The target was an EthD domain-containing protein from leotiomyceta.

Target sequence: MAASNPSRQLLCLTMLGYKKPGLTEEELCSFQVCQHSQLVCGLMEKYGVVRYSITHNAAKPMNLLPRVFDPKYVEFSDYDFIVQIIIPNLDVFFALKEDPVYQERVAMDHLNFADRSSPSRKTRMSLGYVHEIIRDGKVVYVDAVEPECQIYNNLLSDQGKFIAADA

Starting minibinder sequence: HLTEAQERALRIAERILEVAREEGDEEATRQLEAFLAGDPDAAEELIEESLRGSFGFTPANVERIKRDAIEAVRQ

The two are predicted to dock like this:
Amino acid sequence: MAASNPSRQLLCLTMLGYKKPGLTEEELCSFQVCQHSQLVCGLMEKYGVVRYSITHNAAKPMNLLPRVFDPKYVEFSDYDFIVQIIIPNLDVFFALKEDPVYQERVAMDHLNFADRSSPSRKTRMSLGYVHEIIRDGKVVYVDAVEPECQIYNNLLSDQGKFIAADA
Amino acid sequence: HLTEAQERALRIAERILEVAREEGDEEATRQLEAFLAGDPDAAEELIEESLRGSFGFTPANVERIKRDAIEAVRQ
């Protein structure tokens, strides 16, 4: 085991949300990409976010799904946006949320674009382990050293707890 | 005399007021205006719900910021 190490099983926080009533698709995108992400991206870099991406489920690409998948066998999502944030452990989020600039400038900014008008349209969240199979058009999983899937215990920073077998 | 944390909590409360005004929420606006004018009891639930609903704050942050804002107004 002990290859080093670190138990670098990355985590992904996924947020699935609905745009605020009255916004167009273009206004949502402009706000999230050109304004909100610009407030937070430097702080995310400072505290060790590995990746931050925003996907907008606009009508044009969504209308292409039936060409590939049969709607009798799957349902197509009605979320307007998906945010994915990849981190090495939850300490990144705790540190980010304790930053005074984050608290004053960023923490409430989603009120400008996310729908809060009813319980059924709340943003939904999940936190999961990342398993990277293809990166930049290349298969990477099959070439990896034996995966360490059972190292799920490293949800918080923990120096020296695991690993490395010769690390 | 306010601590830095109390000053920050008041600025966060002012941001909640700005959002209430932009959304046309007259009751929330009235509560927050009374709170910021010196009534520490005027908006406690509203502040808590706004902080929790923003999900940018941990539950511990919500309690601390609410407490700090109330103490700041009491002074």

All structures and binding outcomes described here were computed, and none was measured.

## Mutant 1: Phe55His

Binder loop residue Phe55 lay against target Met15, His110, Thr123 and Met125, and its backbone hydrogen-bonded to Lys97. In this binder, Phe55His was predicted to leave binding essentially unchanged. Histidine kept the backbone bond and the Met125 contact only, suggesting that the wider reach of phenylalanine added little. The starting design remained the reference.

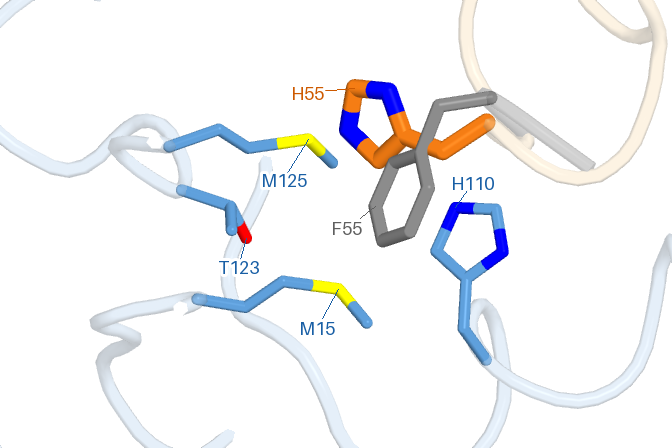
Phe55His near target Met15, His110, Thr123 and Met125, with the old side chain in gray, the new one in orange and target residues in blue. The close-ups each come from a single predicted structure, whose polar contacts are dashed; the text counts only contacts that most of the models share.

## Mutant 2: Arg8Glu

Arg8, in binder helix 1, rested on target Pro100 and Glu104 and formed a salt bridge with the latter. Predicted binding by the Arg8Glu variant trailed that of the reference. The mutant could not be placed reliably on the target, plausibly because the charge reversal turned attraction to Glu104 into repulsion. Arg8 was retained.

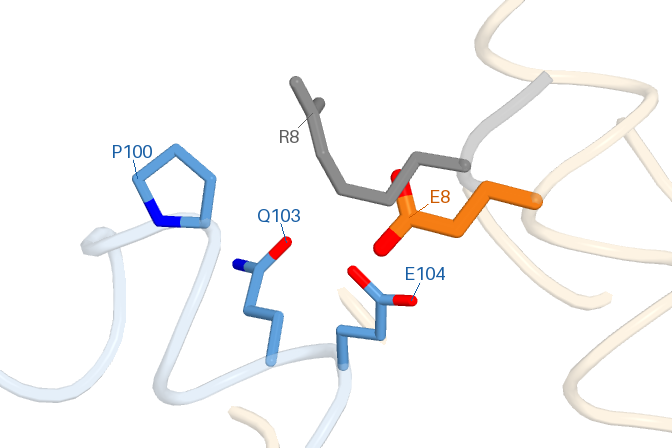
Arg8Glu with target Pro100, Gln103 and Glu104.

## Mutant 3: Ile16Lys/Gly53Ile/Ser54Ala/Arg64Ser

Binder Ile16 and Ser54 touched target Met108, the Gly53 backbone hydrogen-bonded to target His110, and Arg64 paired with target Glu98. Engineered into the reference, the four mutations loosened modelled binding. No dependable complex emerged, and the set was dropped. A charge beside Met108, crowding at position 53 or the missing salt bridge could each have contributed.

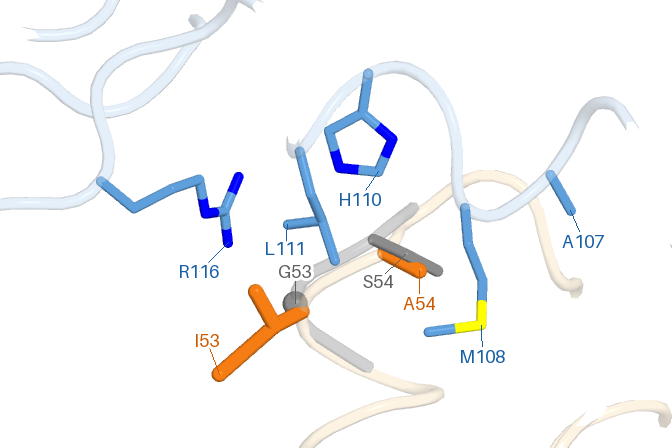
Ser54Ala and Gly53Ile with target Ala107, Met108, His110, Leu111 and Arg116.

## Mutant 4: Glu23Asp

Glu23, in binder helix 1, formed salt bridges with target loop residues Lys20 and Arg116. According to the prediction, Glu23Asp left the binder about as potent at binding as the reference. Aspartate reached the same partners, so charge appeared to matter more than length here. The mutation was not carried forward.

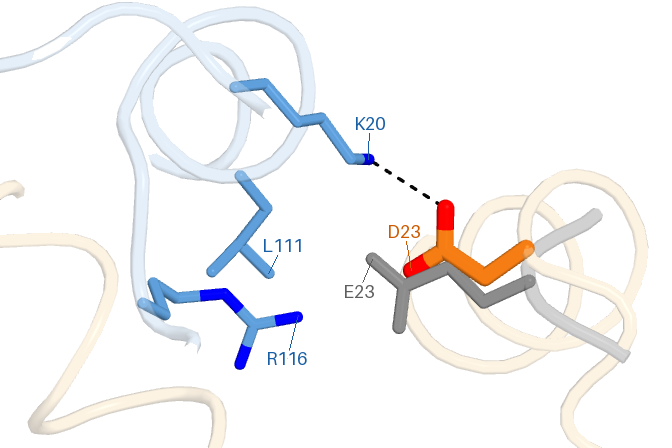
Glu23Asp with target Lys20, Leu111 and Arg116.

## Mutant 5: Phe57Tyr

Binder loop residue Phe57 sat against Gln103, Ala107 and Met108 on a target helix. In this binder, Phe57Tyr boosted predicted binding. Tyrosine preserved that packing and added a hydrogen bond to the Gln103 backbone. This bond, presumably made through the hydroxyl, was the likely source of the gain, which came despite binder Val19 losing contact with target Leu111. The mutant became the reference.

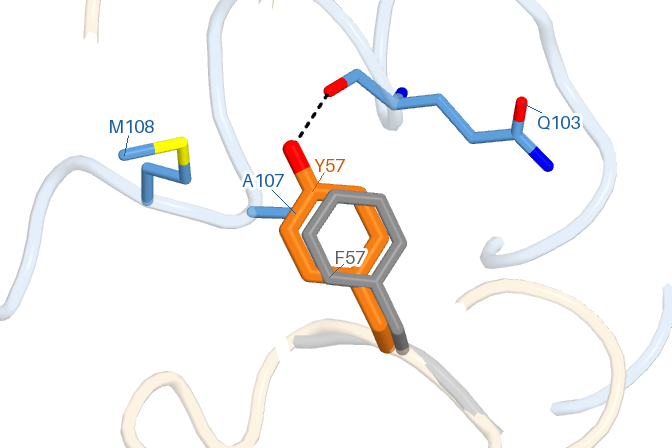
Phe57Tyr with target Gln103, Ala107 and Met108.

## Mutant 6: Ser54Ile/Phe55Pro/Asn61Ile

In the reference, Ser54 hydrogen-bonded to the target Ala107 backbone and touched Met108. Binder Phe55 contacted target Met15, Lys97, His110, Thr123 and Met125, while Asn61, in helix 4, hydrogen-bonded to target Glu98. Computed binding by the triple variant surpassed that of the reference, and all three mutations were adopted.

Ile54 settled against target Ala107 and Leu111, and Ile61 against Lys97, Glu98 and Gln103. Pro55 kept the backbone bond to Lys97 and the contacts with His110 and Met125. Elsewhere, binder Ile12 and Val19 gained contacts with target Met108 and Leu111, respectively, while binder Ile16, Glu23 and Thr58 loosened their hold on target Met108, Lys20 and Lys97. Added nonpolar packing and a stiffer loop may have helped, but no single mutation could be credited.

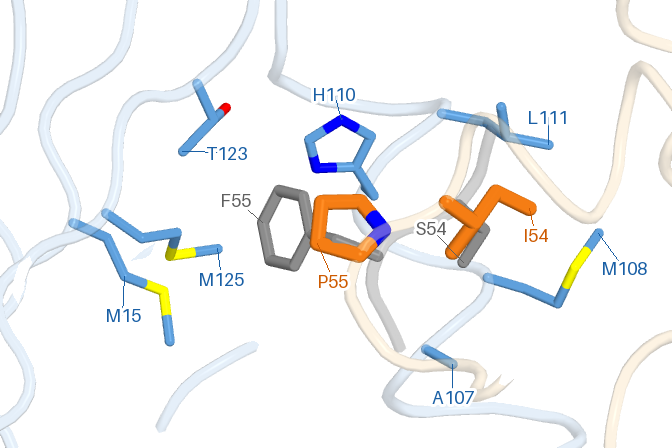
Phe55Pro and Ser54Ile with target Met15, Ala107, Met108, His110, Leu111, Thr123 and Met125.

## Mutant 7: Pro55Met

Binder Pro55 touched target His110 and Met125 and bonded to Lys97 through its backbone. Introduced into the reference, Pro55Met weakened predicted binding. Methionine kept these interactions and also reached target Met15 and Thr123, while binder Ile54 picked up target Met108. The contacts therefore did not explain the decline, although proline's restraint on the loop may have been missed. Pro55 was kept.

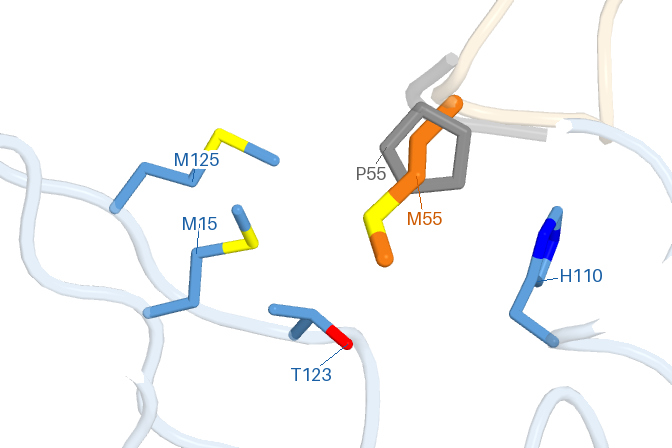
Pro55Met with target Met15, His110, Thr123 and Met125.

## Mutant 8: Glu23Asp/Ile54Asp/Pro55Phe/Tyr57Phe

Binder Glu23 paired with target Arg116, and Ile54 covered target Ala107 and Leu111. Pro55 engaged target Lys97, His110 and Met125, and Tyr57 lay on target Gln103, Ala107 and Met108. Together, the mutations rendered the binder less potent in modelled binding, and they were discarded.

Asp23 kept its salt bridge. Asp54 gained a backbone bond to target His110 but placed a charge against nonpolar Met108 and Leu111. Phe55 shifted to target Ala107 and Met108, giving up the Lys97 bond, and Phe57 lacked the bond to the Gln103 backbone. Binder Ile12 also lost target Glu104 and Met108. The rearranged loop was a plausible cause, though individual effects were unresolved.

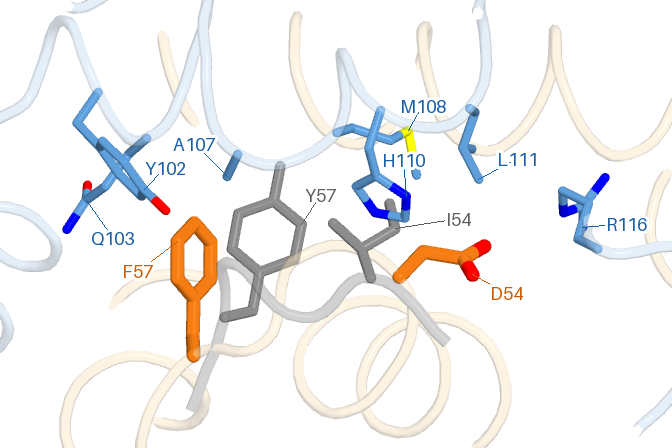
Tyr57Phe and Ile54Asp with target Tyr102, Gln103, Ala107, Met108, His110, Leu111 and Arg116.

## Mutant 9: Arg15Asn

Arg15, in binder helix 1, leaned on target Met108. In this binder, Arg15Asn sharply reduced predicted binding, and the bound arrangement became uncertain. Asparagine was probably too short to cover the methionine or reach the polar groups around it. The reference was unchanged.

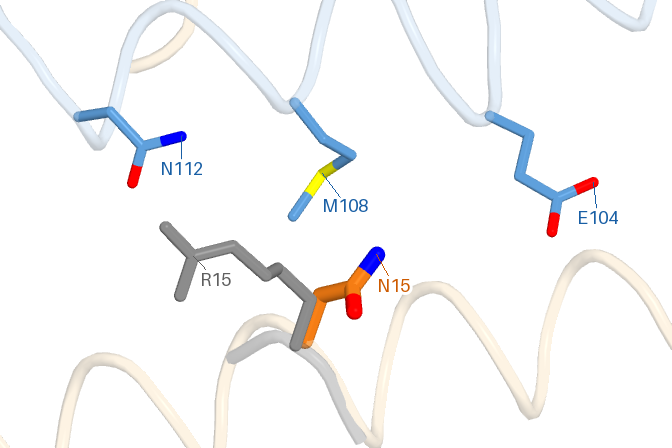
Arg15Asn with target Glu104, Met108 and Asn112.

## Mutant 10: Arg11Asn

Arg11, also in binder helix 1, lay against target Glu104 and formed a salt bridge with it. Computed binding by the Arg11Asn variant resembled that of the reference. Asparagine hydrogen-bonded to the same glutamate, suggesting that a neutral polar group sufficed here. The reference kept Arg11.

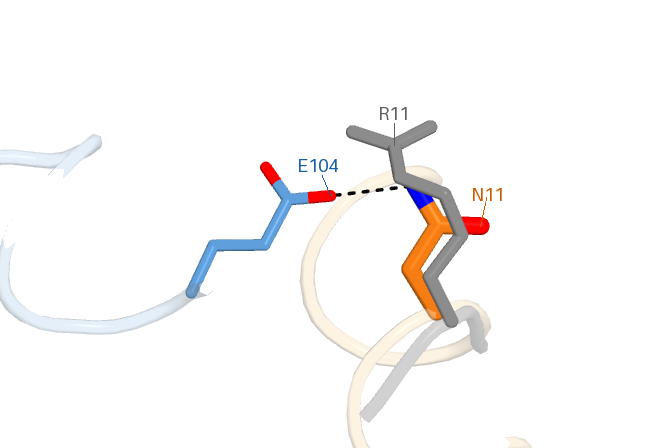
Arg11Asn with target Glu104.

## Mutant 11: Pro55Asp

The reference again offered Pro55, with its backbone bond to target Lys97 and its packing against His110 and Met125. Engineered into this design, Pro55Asp greatly loosened predicted binding and was rejected. Aspartate kept the Lys97 and Met125 interactions and hydrogen-bonded to His110. Binder Ile54 gained target Met108, while Val19 lost target Leu111. Partly burying a charge beside Met125 may have added to the cost of removing proline, which would fit the milder decline with methionine.

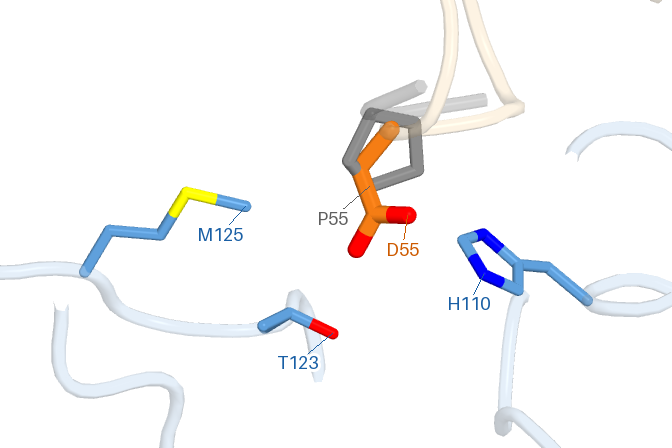
Pro55Asp with target His110, Thr123 and Met125.

## Mutant 12: Arg11Lys/Ile16Val/Gly56Asp/Arg64Lys

Binder Arg11 and Arg64 formed salt bridges with target Glu104 and Glu98, respectively. Ile16 grazed target Met108, and loop residue Gly56 only brushed target Lys97, Tyr102 and Ala107. The combination rendered the binder far less potent in predicted binding, gave no trustworthy complex and was abandoned. Gly56Asp was the least conservative change and might have crowded or distorted the loop, but it was not tested alone.

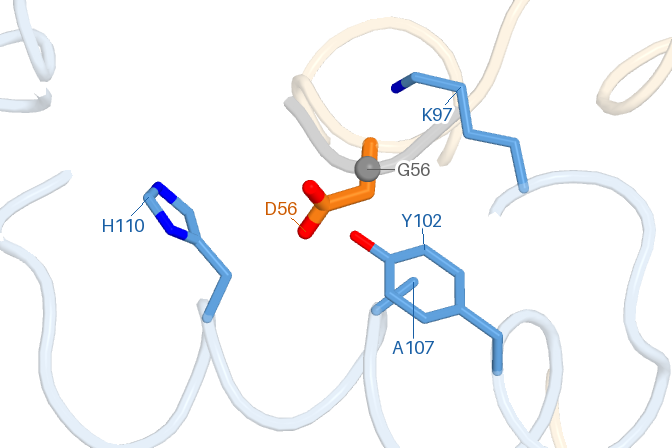
Gly56Asp with target Lys97, Tyr102, Ala107 and His110.

## Mutant 13: Ile12Phe/Glu22Leu/Arg64Met

In binder helix 1, Ile12 fitted against target Glu104 and Met108, and Glu22 made marginal contact with target Lys20. Arg64, in helix 4, paired with target Glu98. In this binder, the three mutations severely reduced modelled binding. Without a reliable placement, the cause stayed open: phenylalanine may have been too bulky, and methionine could not supply the salt bridge. None was retained.

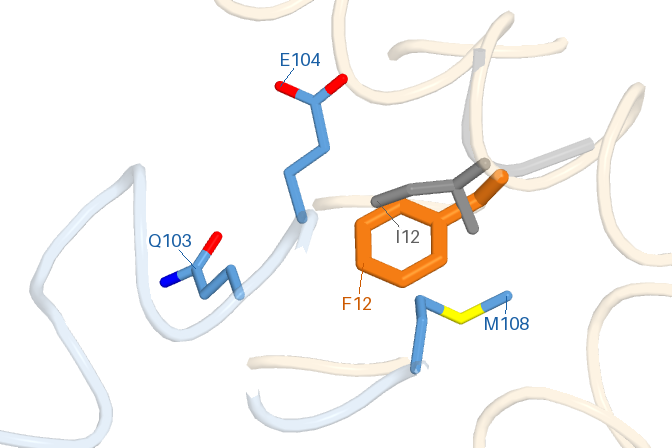
Ile12Phe with target Gln103, Glu104 and Met108, shown with the variant laid onto the earlier design's pose.

## Mutant 14: Glu7Arg/Arg11Ser/Ile16Met/Ser50Thr

Binder Glu7 in helix 1 and Ser50 in helix 3 had no persistent target contacts. Arg11 paired with target Glu104, and Ile16 skimmed target Met108. Predicted binding by this variant exceeded that of the reference, which it replaced.

Arg7 now formed a salt bridge with Glu104, while Ser11 touched and hydrogen-bonded to the same residue. Thr50 reached target Leu111, and Met16 remained peripheral. Binder Glu23 regained its salt bridge to target Lys20, although binder Glu4 came close to the like-charged Glu104. Better charge matching and extra coverage of Leu111 could explain the gain, but the mutations were not separated.

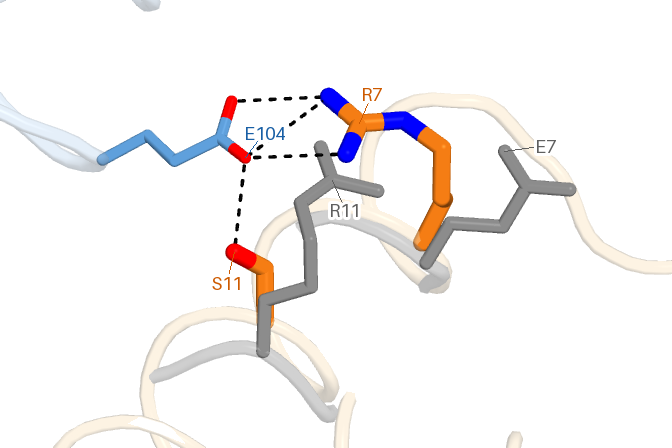
Arg11Ser and Glu7Arg with target Glu104.

## Mutant 15: Arg7Asn/Arg15Lys/Glu22Asp/Leu51Ile

Binder Arg7 paired with target Glu104. In this reference, Arg15 lay across target Met108 and Asp109, formed a salt bridge with Asp109, and hydrogen-bonded to Asn112 and the Arg105 backbone. Binder Glu22 and Leu51 lightly touched target Asn112 and Met108, respectively. Introduced together, the mutations loosened computed binding and were not adopted.

Asn7, Asp22 and Ile51 made no lasting contacts. Lys15 kept Met108 and bonded to the target Glu104 backbone, but it lost Asp109 and Asn112 and sat near the positively charged target Arg105. Losing the interactions of both arginines probably outweighed any relief from binder Glu4 no longer lying near Glu104.

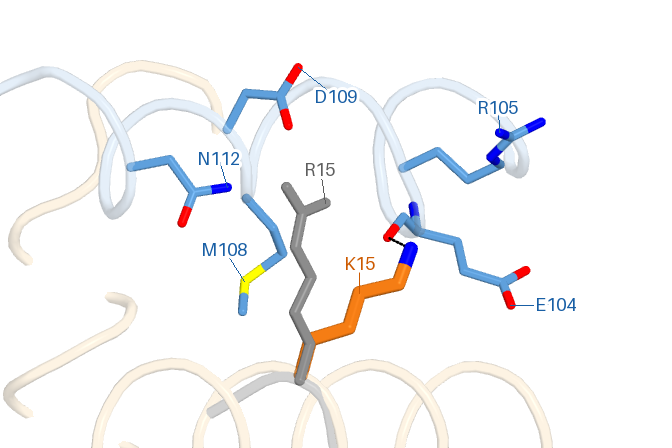
Arg15Lys with target Glu104, Arg105, Met108, Asp109 and Asn112.

## Final design and target preferences

Mutant 14 was the best design, with a confidently modelled interface and far better predicted binding than the start. It carried Glu7Arg/Arg11Ser/Ile16Met/Ser50Thr/Ser54Ile/Phe55Pro/Phe57Tyr/Asn61Ile.

Final sequence: HLTEAQRRALSIAERMLEVAREEGDEEATRQLEAFLAGDPDAAEELIEETLRGIPGYTPAIVERIKRDAIEAVRQ

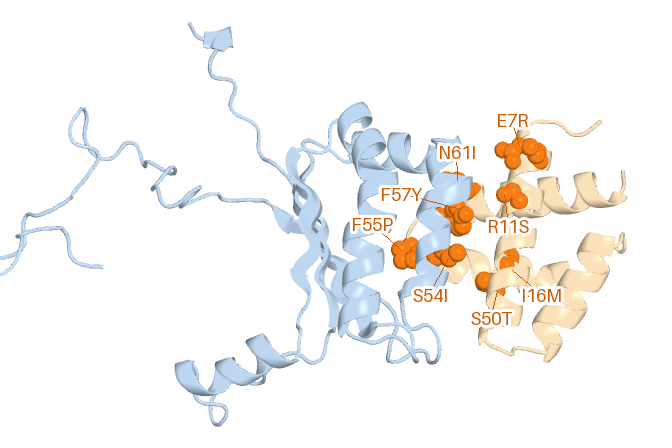
The final complex, with the target in pale blue, the binder in pale orange and side chains that differ from the start as orange spheres.

The predictions favored a binder that covered the helical stretch of the target from Lys97 to Asn112. Single mutations gave the clearest support to Arg8 beside target Glu104, Arg15 across target Met108, Tyr57 bonded to the target Gln103 backbone, and Pro55 against target His110 and Met125. Neutral polar residues served at binder position 11, and either acidic residue served at position 23, facing target Lys20 and Arg116.

Support for other features came from combined mutations or modelled contacts. These were Arg7 and Arg64 opposite target Glu104 and Glu98, packing by Ile12, Val19, Thr50 and Ile54 around target Ala107, Met108 and Leu111, and Ile61 against target Lys97, Glu98 and Gln103.

The predictions disfavored an acidic residue at binder position 8 or 55, a short side chain at 15, and trading Pro55 for a longer residue merely to add contacts. Replacing Gly53, Gly56 or Arg64, enlarging Ile12, or placing a charge at 54 also warranted caution, although each was tested only alongside other mutations.